The target was the DUF2508 domain-containing protein from Bacillus.

Target sequence: MDIVDKLSFIETQLDDAAKKHKEAEERALGVANYSDYMYHKGHKEAFKGSLMLIRDLQLQVLLNDKN

Starting nanobody, numbered sequentially along the chain: EVQLVESGGGLVQPGGSLRLSCAASGFIDSITLIGWFRQAPGQEREFVALIYGRDGELDYEDSAKGRFTISRDNAKNTVYLQMNSLKPEDTGVYFCAALATRVSPSDDYKYWGQGTQVTVSS

Here is the predicted structure of the unmutated complex.
């Protein structure tokens, strides 16, 4: 599995996880469950932070070699 | 494999606008990111604006924020860069580039267009 394939797979997993927590965050806010809201918000932000790191690696792969 | 063809560069006065186009063809579903990069004379290429993944998350380098807009027309498989309020510092060759997963073992990961010149001068 090539490096670009590995990075794309990890990006997809992190993006899916962030989206699931975003949806749960919105549901919790909608029923004023602030404990669950903060839980899902924190996890969403952690996955988004990890996603940013993977996307930076993808950008560096593109920039480091010309074709 | 993927092919990228840029157009829309030119000479413009400070404060003017240009719209760059990047037509993508081939196995475009394999693209994991696509966007615009620029290179001024004597400088390294720098990122300008990107579209990530299929969800279309956008990212801009700081000097482009508020002036440039990246967008995609999926029906035409074309990525645009609308550049407003252009400054002499924006002068350079603008490249469309994409990172893509391989479809065949002989495919590359990285695809660069030939570049289009943007010159901002009085």
């Amino acid at each position: 599995m090539d490096i670009v394939d590995k990075l794309s797979f990890i990006e997809t997993q992190l993006d899916d996880a962030a989206k699931k927590h975003k949806e749960a965050e919105e549901r919790a806010l909608g029923v004023a469950n602030y404990s669950d809201y903060m839980y899902h918000k924190g996890h969403k932000e952690a996955f988004k932070g990890s996603l940013m790191l993977i996307r930076d690696l993808q950008l560096q792969v593109l920039l480091n070699d010309k074709n | 494999e993927v092919q990228l063809v840029e157009s829309g560069g030119g000479l413009v006065q400070p404060g003017g606008s240009l719209r760059l186009s990047c037509a993508a063809s081939g196995f475009i579903d394999s693209i994991t990111l696509i966007g615009w990069f620029r290179q001024a004379p004597g400088q390294e290429r720098e990122f300008v604006a990107l579209i990530y993944g299929r969800d279309g998350e956008l990212d801009y380098e700081d000097s482009a924020k508020g002036r440039f807009t990246i967008s995609r027309d999926n029906a035409k498989n074309t990525v645009y860069l609308q550049m407003n309020s252009l400054k002499p510092e924006d002068t350079g060759v603008y490249f469309c580039a994409a990172l893509a997963t391989r479809v065949s073992p002989s495919d590359d990961y990285k695809y660069w267009g030939q570049g289009t010149q943007v010159t901002v001068s009085s």

Every structure and outcome here came from a prediction, and nothing was measured at the bench.

## Design 1: Tyr52 and Leu99

The first design gave the binder tryptophan in place of Tyr52 and glycine in place of Leu99. Tyr52, in CDR2, had rested against the target's Arg55, and Leu99, in CDR3, against its Val4 and Gln58. The pair ranked far lower than the start. No reliable pose emerged. Glycine may have left a hollow, or tryptophan may have been too bulky.

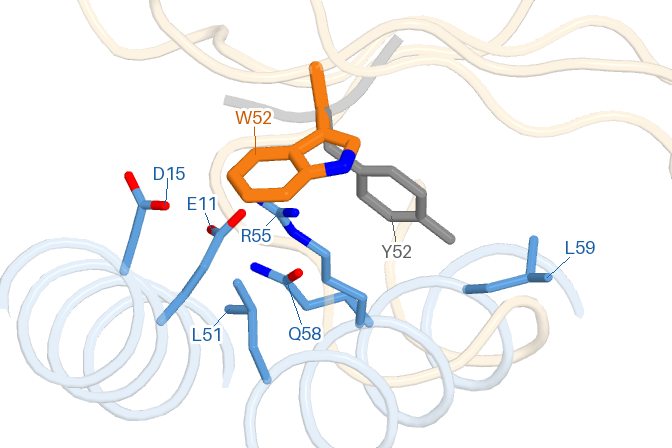
Tryptophan (orange) in place of Tyr52 (gray), laid onto the earlier pose, with target residues including Arg55 and Leu59 (blue). Here and below, any dashes link polar atoms that lie close in one sampled model; the text counts only contacts that most of the models share.

## Design 2: Ala97

Next came tyrosine in place of Ala97, a CDR3 residue that sat against the target's Leu62. The calculation strongly disfavored it. The binder could not be placed with confidence, perhaps because a ring would not fit where a methyl group had been.

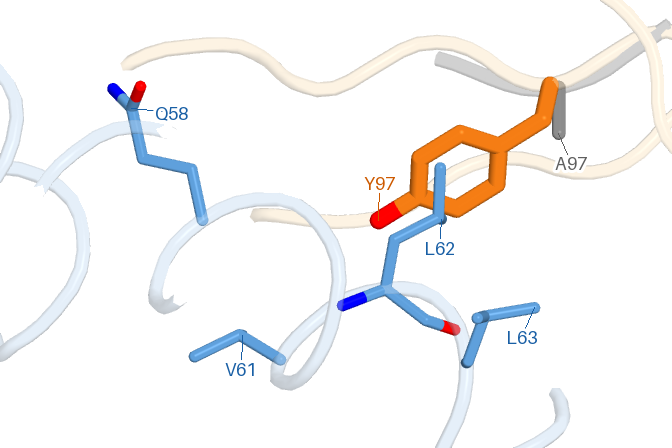
Tyrosine in place of Ala97, overlaid on the earlier pose beside target Val61, Leu62 and Leu63.

## Design 3: Leu50 and Tyr52

Here CDR2 took threonine in place of Leu50 and arginine in place of Tyr52, which had touched the target's Leu59 and Arg55, respectively. The design ranked about level with the start and was not kept.

Thr50 only grazed Leu59, while Arg52 formed a salt bridge with target Glu11. The binder's Asp59 also took over from its Asp55 in pairing with target Arg55. New charge pairing may have offset the lost packing.

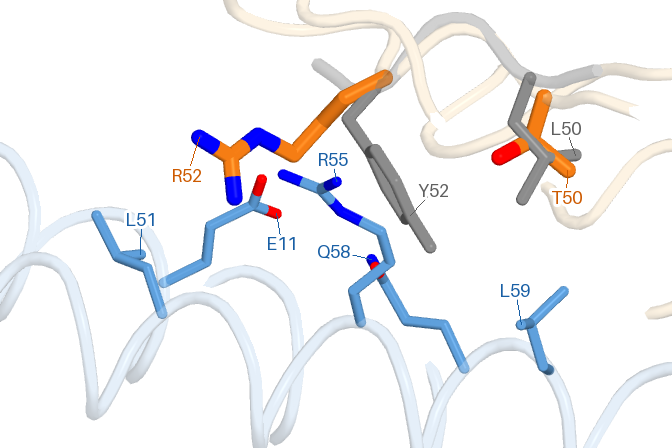
Arginine in place of Tyr52 and threonine in place of Leu50, with target Glu11, Arg55 and Leu59.

## Design 4: Ala98, Leu99 and Asp108

CDR3 received methionine in place of Ala98, tyrosine in place of Leu99 and methionine in place of Asp108. Ala98 had brushed target Leu62, Leu99 had met Val4 and Gln58, and Asp108 had no steady partner. This design came out behind in the prediction. Its pose was uncertain, and although crowding at 99 was plausible, no single substitution could be blamed.

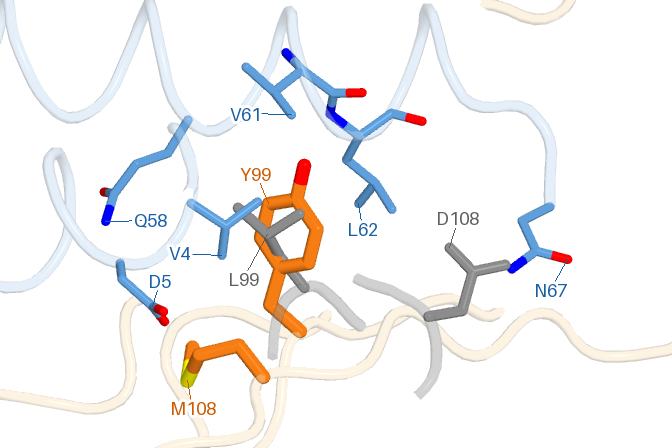
Tyrosine in place of Leu99 and methionine in place of Asp108, with target Val4, Gln58 and Leu62.

## Design 5: Tyr52

Isoleucine in place of Tyr52 removed the binder's ring from beside target Arg55. By the model, this design was less likely to bind than the start. There was no dependable pose to show why.

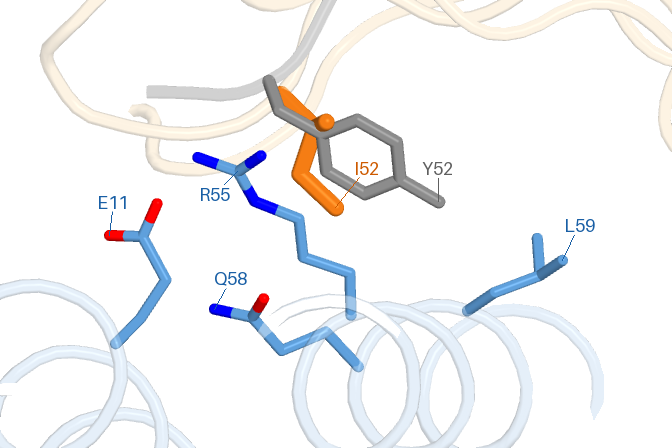
Isoleucine in place of Tyr52, with target Glu11, Arg55 and Leu59.

## Design 6: Leu99 and Thr101

This design put asparagine in place of both Leu99, which lay against target Val4 and Gln58, and Thr101, which lay against target Asp5. It ranked far lower. The model settled on no clear arrangement, but a polar amide at 99 was probably a poor partner for a hydrophobic valine.

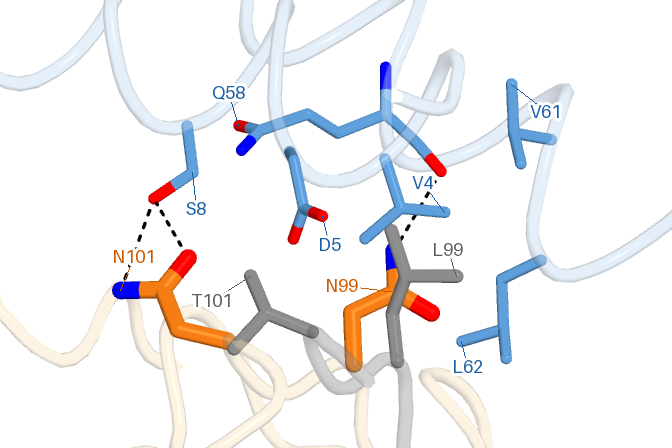
Asparagine in place of Leu99 and Thr101, with target Val4, Asp5 and Gln58.

## Design 7: Tyr52, Leu99 and Lys110

Three substitutions came together: aspartate in place of Tyr52, glutamine in place of Leu99 and valine in place of Lys110. The first two positions had covered target Arg55, Val4 and Gln58. Lys110, in CDR3, had lain along target Val61 and Leu62, with a hydrogen bond to the Val61 backbone and a salt bridge to Asp65.

The design fell far behind in the prediction. Its pose was unresolved, though valine could supply neither of lysine's polar side-chain interactions, and losing Leu99 may again have mattered.

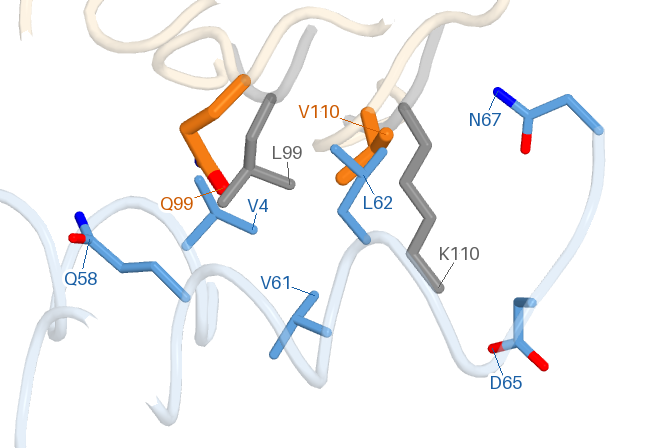
Valine in place of Lys110 and glutamine in place of Leu99, laid onto the earlier pose near target Val4, Val61 and Asp65.

## Design 8: Tyr52

Valine in place of Tyr52 again changed the binder's contact with target Arg55. The ranking hardly moved, and the start remained the best design so far.

Val52 still touched Arg55, whose salt bridge passed from the binder's Asp55 to its Glu57, and the backbone of binder Gly53 hydrogen-bonded to target Glu11. So a ring seemed dispensable, although the contacts did not explain why valine fared better than isoleucine.

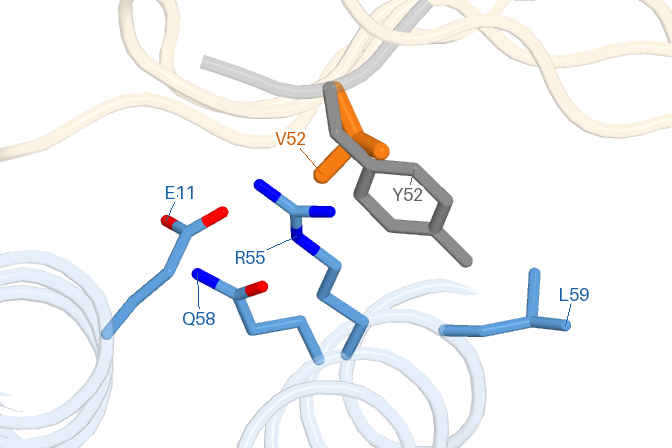
Valine in place of Tyr52, with target Glu11 and Arg55.

## Design 9: Ala97

With valine in place of Ala97, the binder presented a branched side chain where alanine had met target Leu62. The calculation disfavored it, though less than it had tyrosine. No trustworthy pose resulted, but the trend with size suggested a tight space.

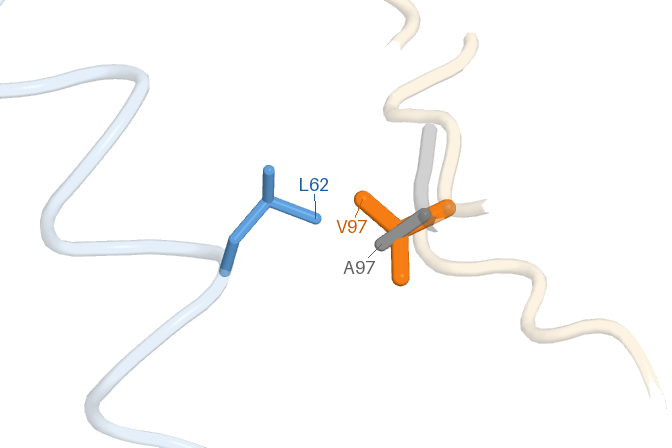
Valine in place of Ala97, with target Leu62.

## Design 10: Thr32

In CDR1, valine went in place of Thr32, which had only skimmed the target's Ser8, Glu11 and Gln58. This design ranked far higher and became the best design so far.

Val32 packed against Gln58. Valine has nearly the shape of threonine, with a methyl where the hydroxyl was, so it probably cost less to bury against the target's helix.

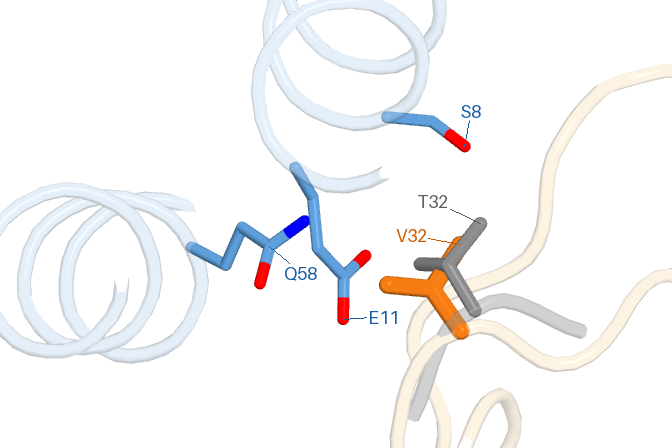
Valine in place of Thr32, with target Ser8, Glu11 and Gln58.

## Design 11: Thr101 and Tyr109

With Val32 retained, CDR3 took valine in place of Thr101 and glutamine in place of Tyr109. Thr101 by now only brushed target Val4, Asp5 and Ser8, while Tyr109 leaned on Asp2 and Val4. The pair came out ahead in the prediction, and both were carried forward.

Gln109 kept the Val4 contact and hydrogen-bonded to Asp2, whereas Val101 stayed peripheral. That hinted at a benefit from glutamine, but neither substitution was tested alone. The binder's Tyr52 and Lys110 also lost hydrogen bonds to the target's backbone.

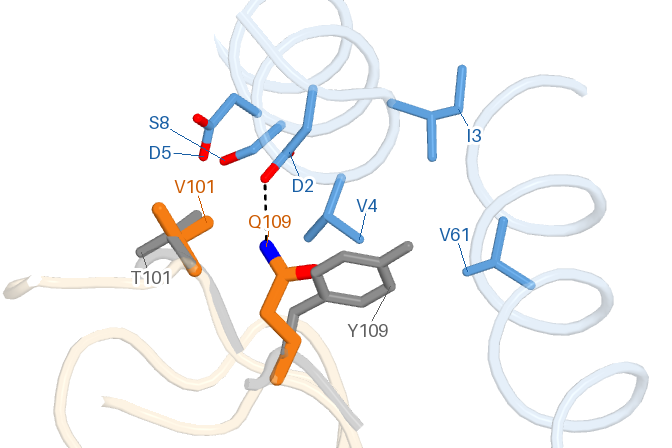
Glutamine in place of Tyr109 and valine in place of Thr101, with target Asp2, Val4 and Asp5.

## Design 12: Val32, Leu33 and Leu50

This binder carried isoleucine in place of Val32, lysine in place of Leu33 and alanine in place of Leu50. Both CDR1 residues had pressed on target Gln58, and Leu50 on target Leu59. The model judged it far less likely to bind than the best design so far.

Ile32 scarcely reached Gln58, and Ala50 had no steady contact. Lys33 still touched Gln58 and gained a salt bridge to target Glu11, which apparently could not make up for the looser packing.

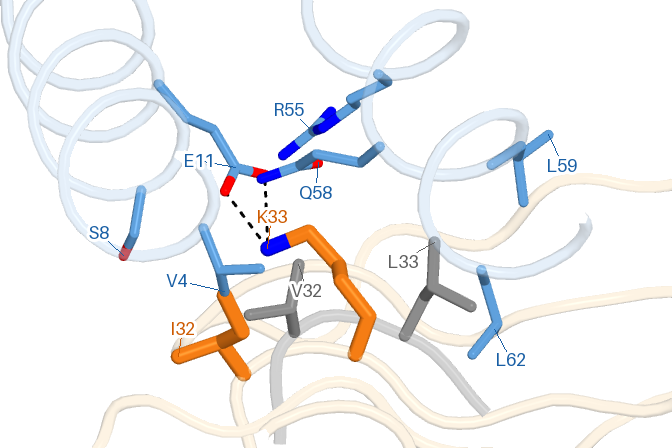
Lysine in place of Leu33 and isoleucine in place of Val32, with target Glu11 and Gln58.

## Design 13: Arg102

Lysine in place of Arg102 preserved the CDR3 charge that paired with target Asp2. The prediction was essentially a tie, and the substitution was set aside.

Lys102 kept the salt bridge, packed on Asp2 and added a backbone hydrogen bond to target Asp5. Either positive side chain seemed to serve, and the extra contacts brought no clear advantage.

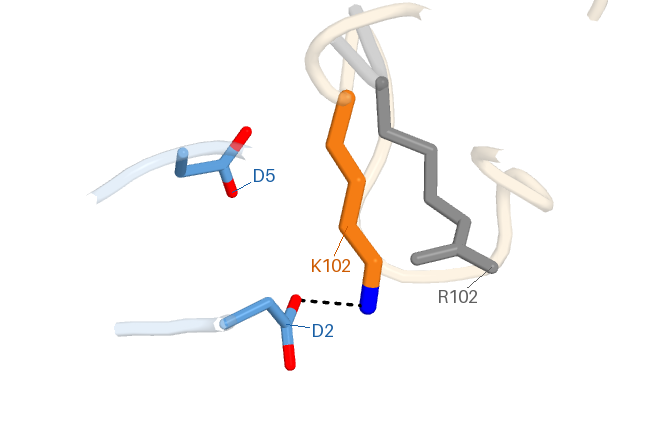
Lysine in place of Arg102, with target Asp2 and Asp5.

## Design 14: Glu57, Ala97 and Leu99

Here the binder had glutamine in place of Glu57, tryptophan in place of Ala97 and methionine in place of Leu99. Glu57, in CDR2, had grazed target Arg55, while Ala97 had met Leu62 and Leu99 had met Val4 and Gln58. The combination was heavily disfavored by the calculation. It gave no convincing pose, but crowding by tryptophan would fit the other results at 97.

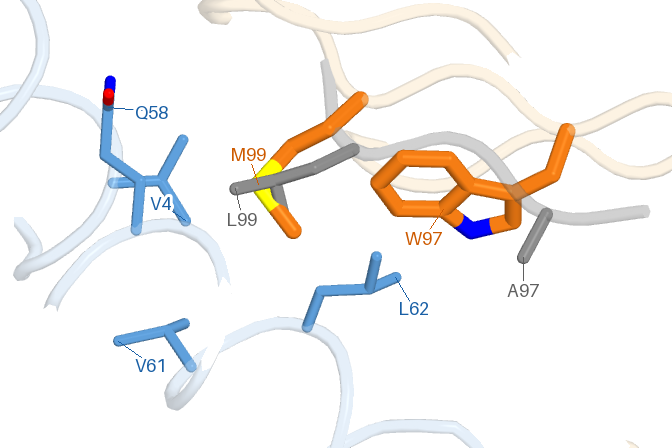
Methionine in place of Leu99 and tryptophan in place of Ala97, with target Val4, Gln58 and Leu62.

## Design 15: Gly53, Val101 and Arg102

This design combined serine in place of Gly53, threonine in place of Val101 and lysine in place of Arg102. Gly53, in CDR2, had lacked a steady partner, Val101 had skimmed target Val4, Asp5 and Ser8, and Arg102 had paired with Asp2. It ranked higher, and all three substitutions were kept.

The restored Thr101 rested on Asp5, Lys102 repeated its contacts from design 13, and binder Gln109 moved its hydrogen bond from Asp2 to Asp5. Ser53 made no lasting contact, though neighboring Tyr52 regained its hydrogen bond to the backbone of target Arg55. Since lysine alone had changed little, the gain probably involved serine, threonine or the combination.

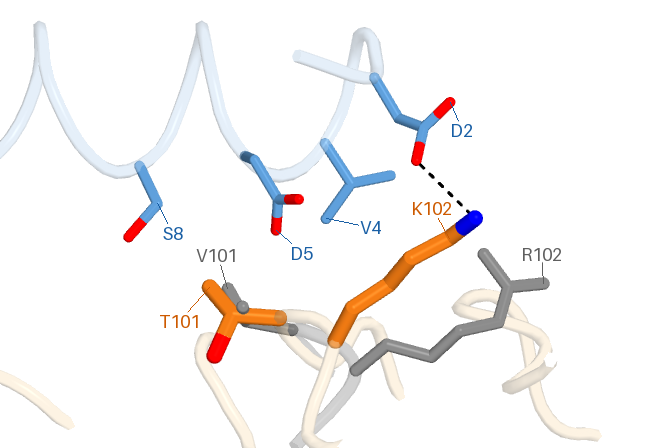
Lysine in place of Arg102 and threonine in place of Val101, with target Asp2 and Asp5.

## Design 16: Asp55

Proline went in place of Asp55, a CDR2 residue that formed a salt bridge with target Arg55 but also sat near the like charge of target Asp15. The design came out far behind in the prediction.

Pro55 made only glancing contacts, and the binder's Arg54 lost its hydrogen bond to target Thr12. Losing the salt bridge and constraining the loop probably outweighed any relief from repulsion.

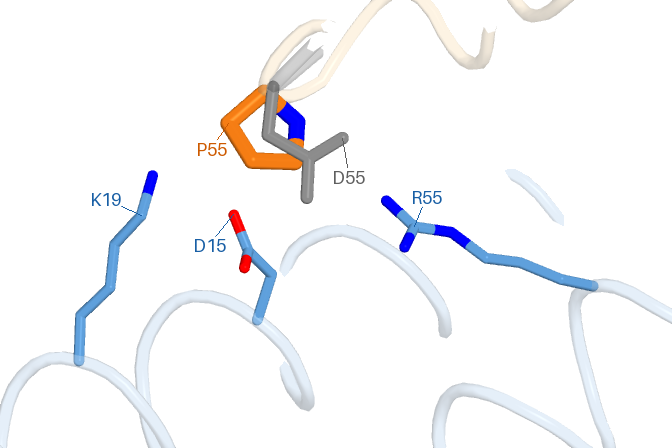
Proline in place of Asp55, with target Asp15, Lys19 and Arg55.

## What the predictions favored

Design 15 was the best overall. It ranked far higher than the start, had a confidently predicted interface, and differed by Val32, Ser53, Lys102 and Gln109.

Final sequence: EVQLVESGGGLVQPGGSLRLSCAASGFIDSIVLIGWFRQAPGQEREFVALIYSRDGELDYEDSAKGRFTISRDNAKNTVYLQMNSLKPEDTGVYFCAALATKVSPSDDQKYWGQGTQVTVSS

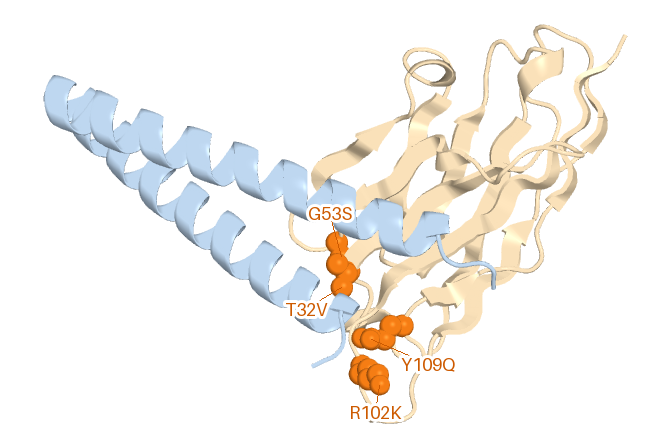
The final complex, with the target pale blue, the binder pale orange and side chains that differ from the start as orange spheres.

The predictions favored a close hydrophobic fit along the target's helix from Gln58 to Leu63, supplied by the binder's Leu33, Ala97 and Leu99 and its framework residues Phe37, Phe47 and Trp112. Valine at 32 gave the clearest single gain. Position 97 did best small, and every design that replaced Leu99 ranked lower, though always alongside other substitutions.

Around that core, the favored binder offered polar partners: a positive residue at 102 for target Asp2, Thr101 and Gln109 for target Asp5, Arg54 for target Asp15 and Asp16, and Asp55 for target Arg55. Position 52 accepted tyrosine or valine. By the model, the things to avoid were bulk at 97, isoleucine at 52, proline at 55, and counting on a new salt bridge to repay lost packing around the target's Gln58 and Leu59.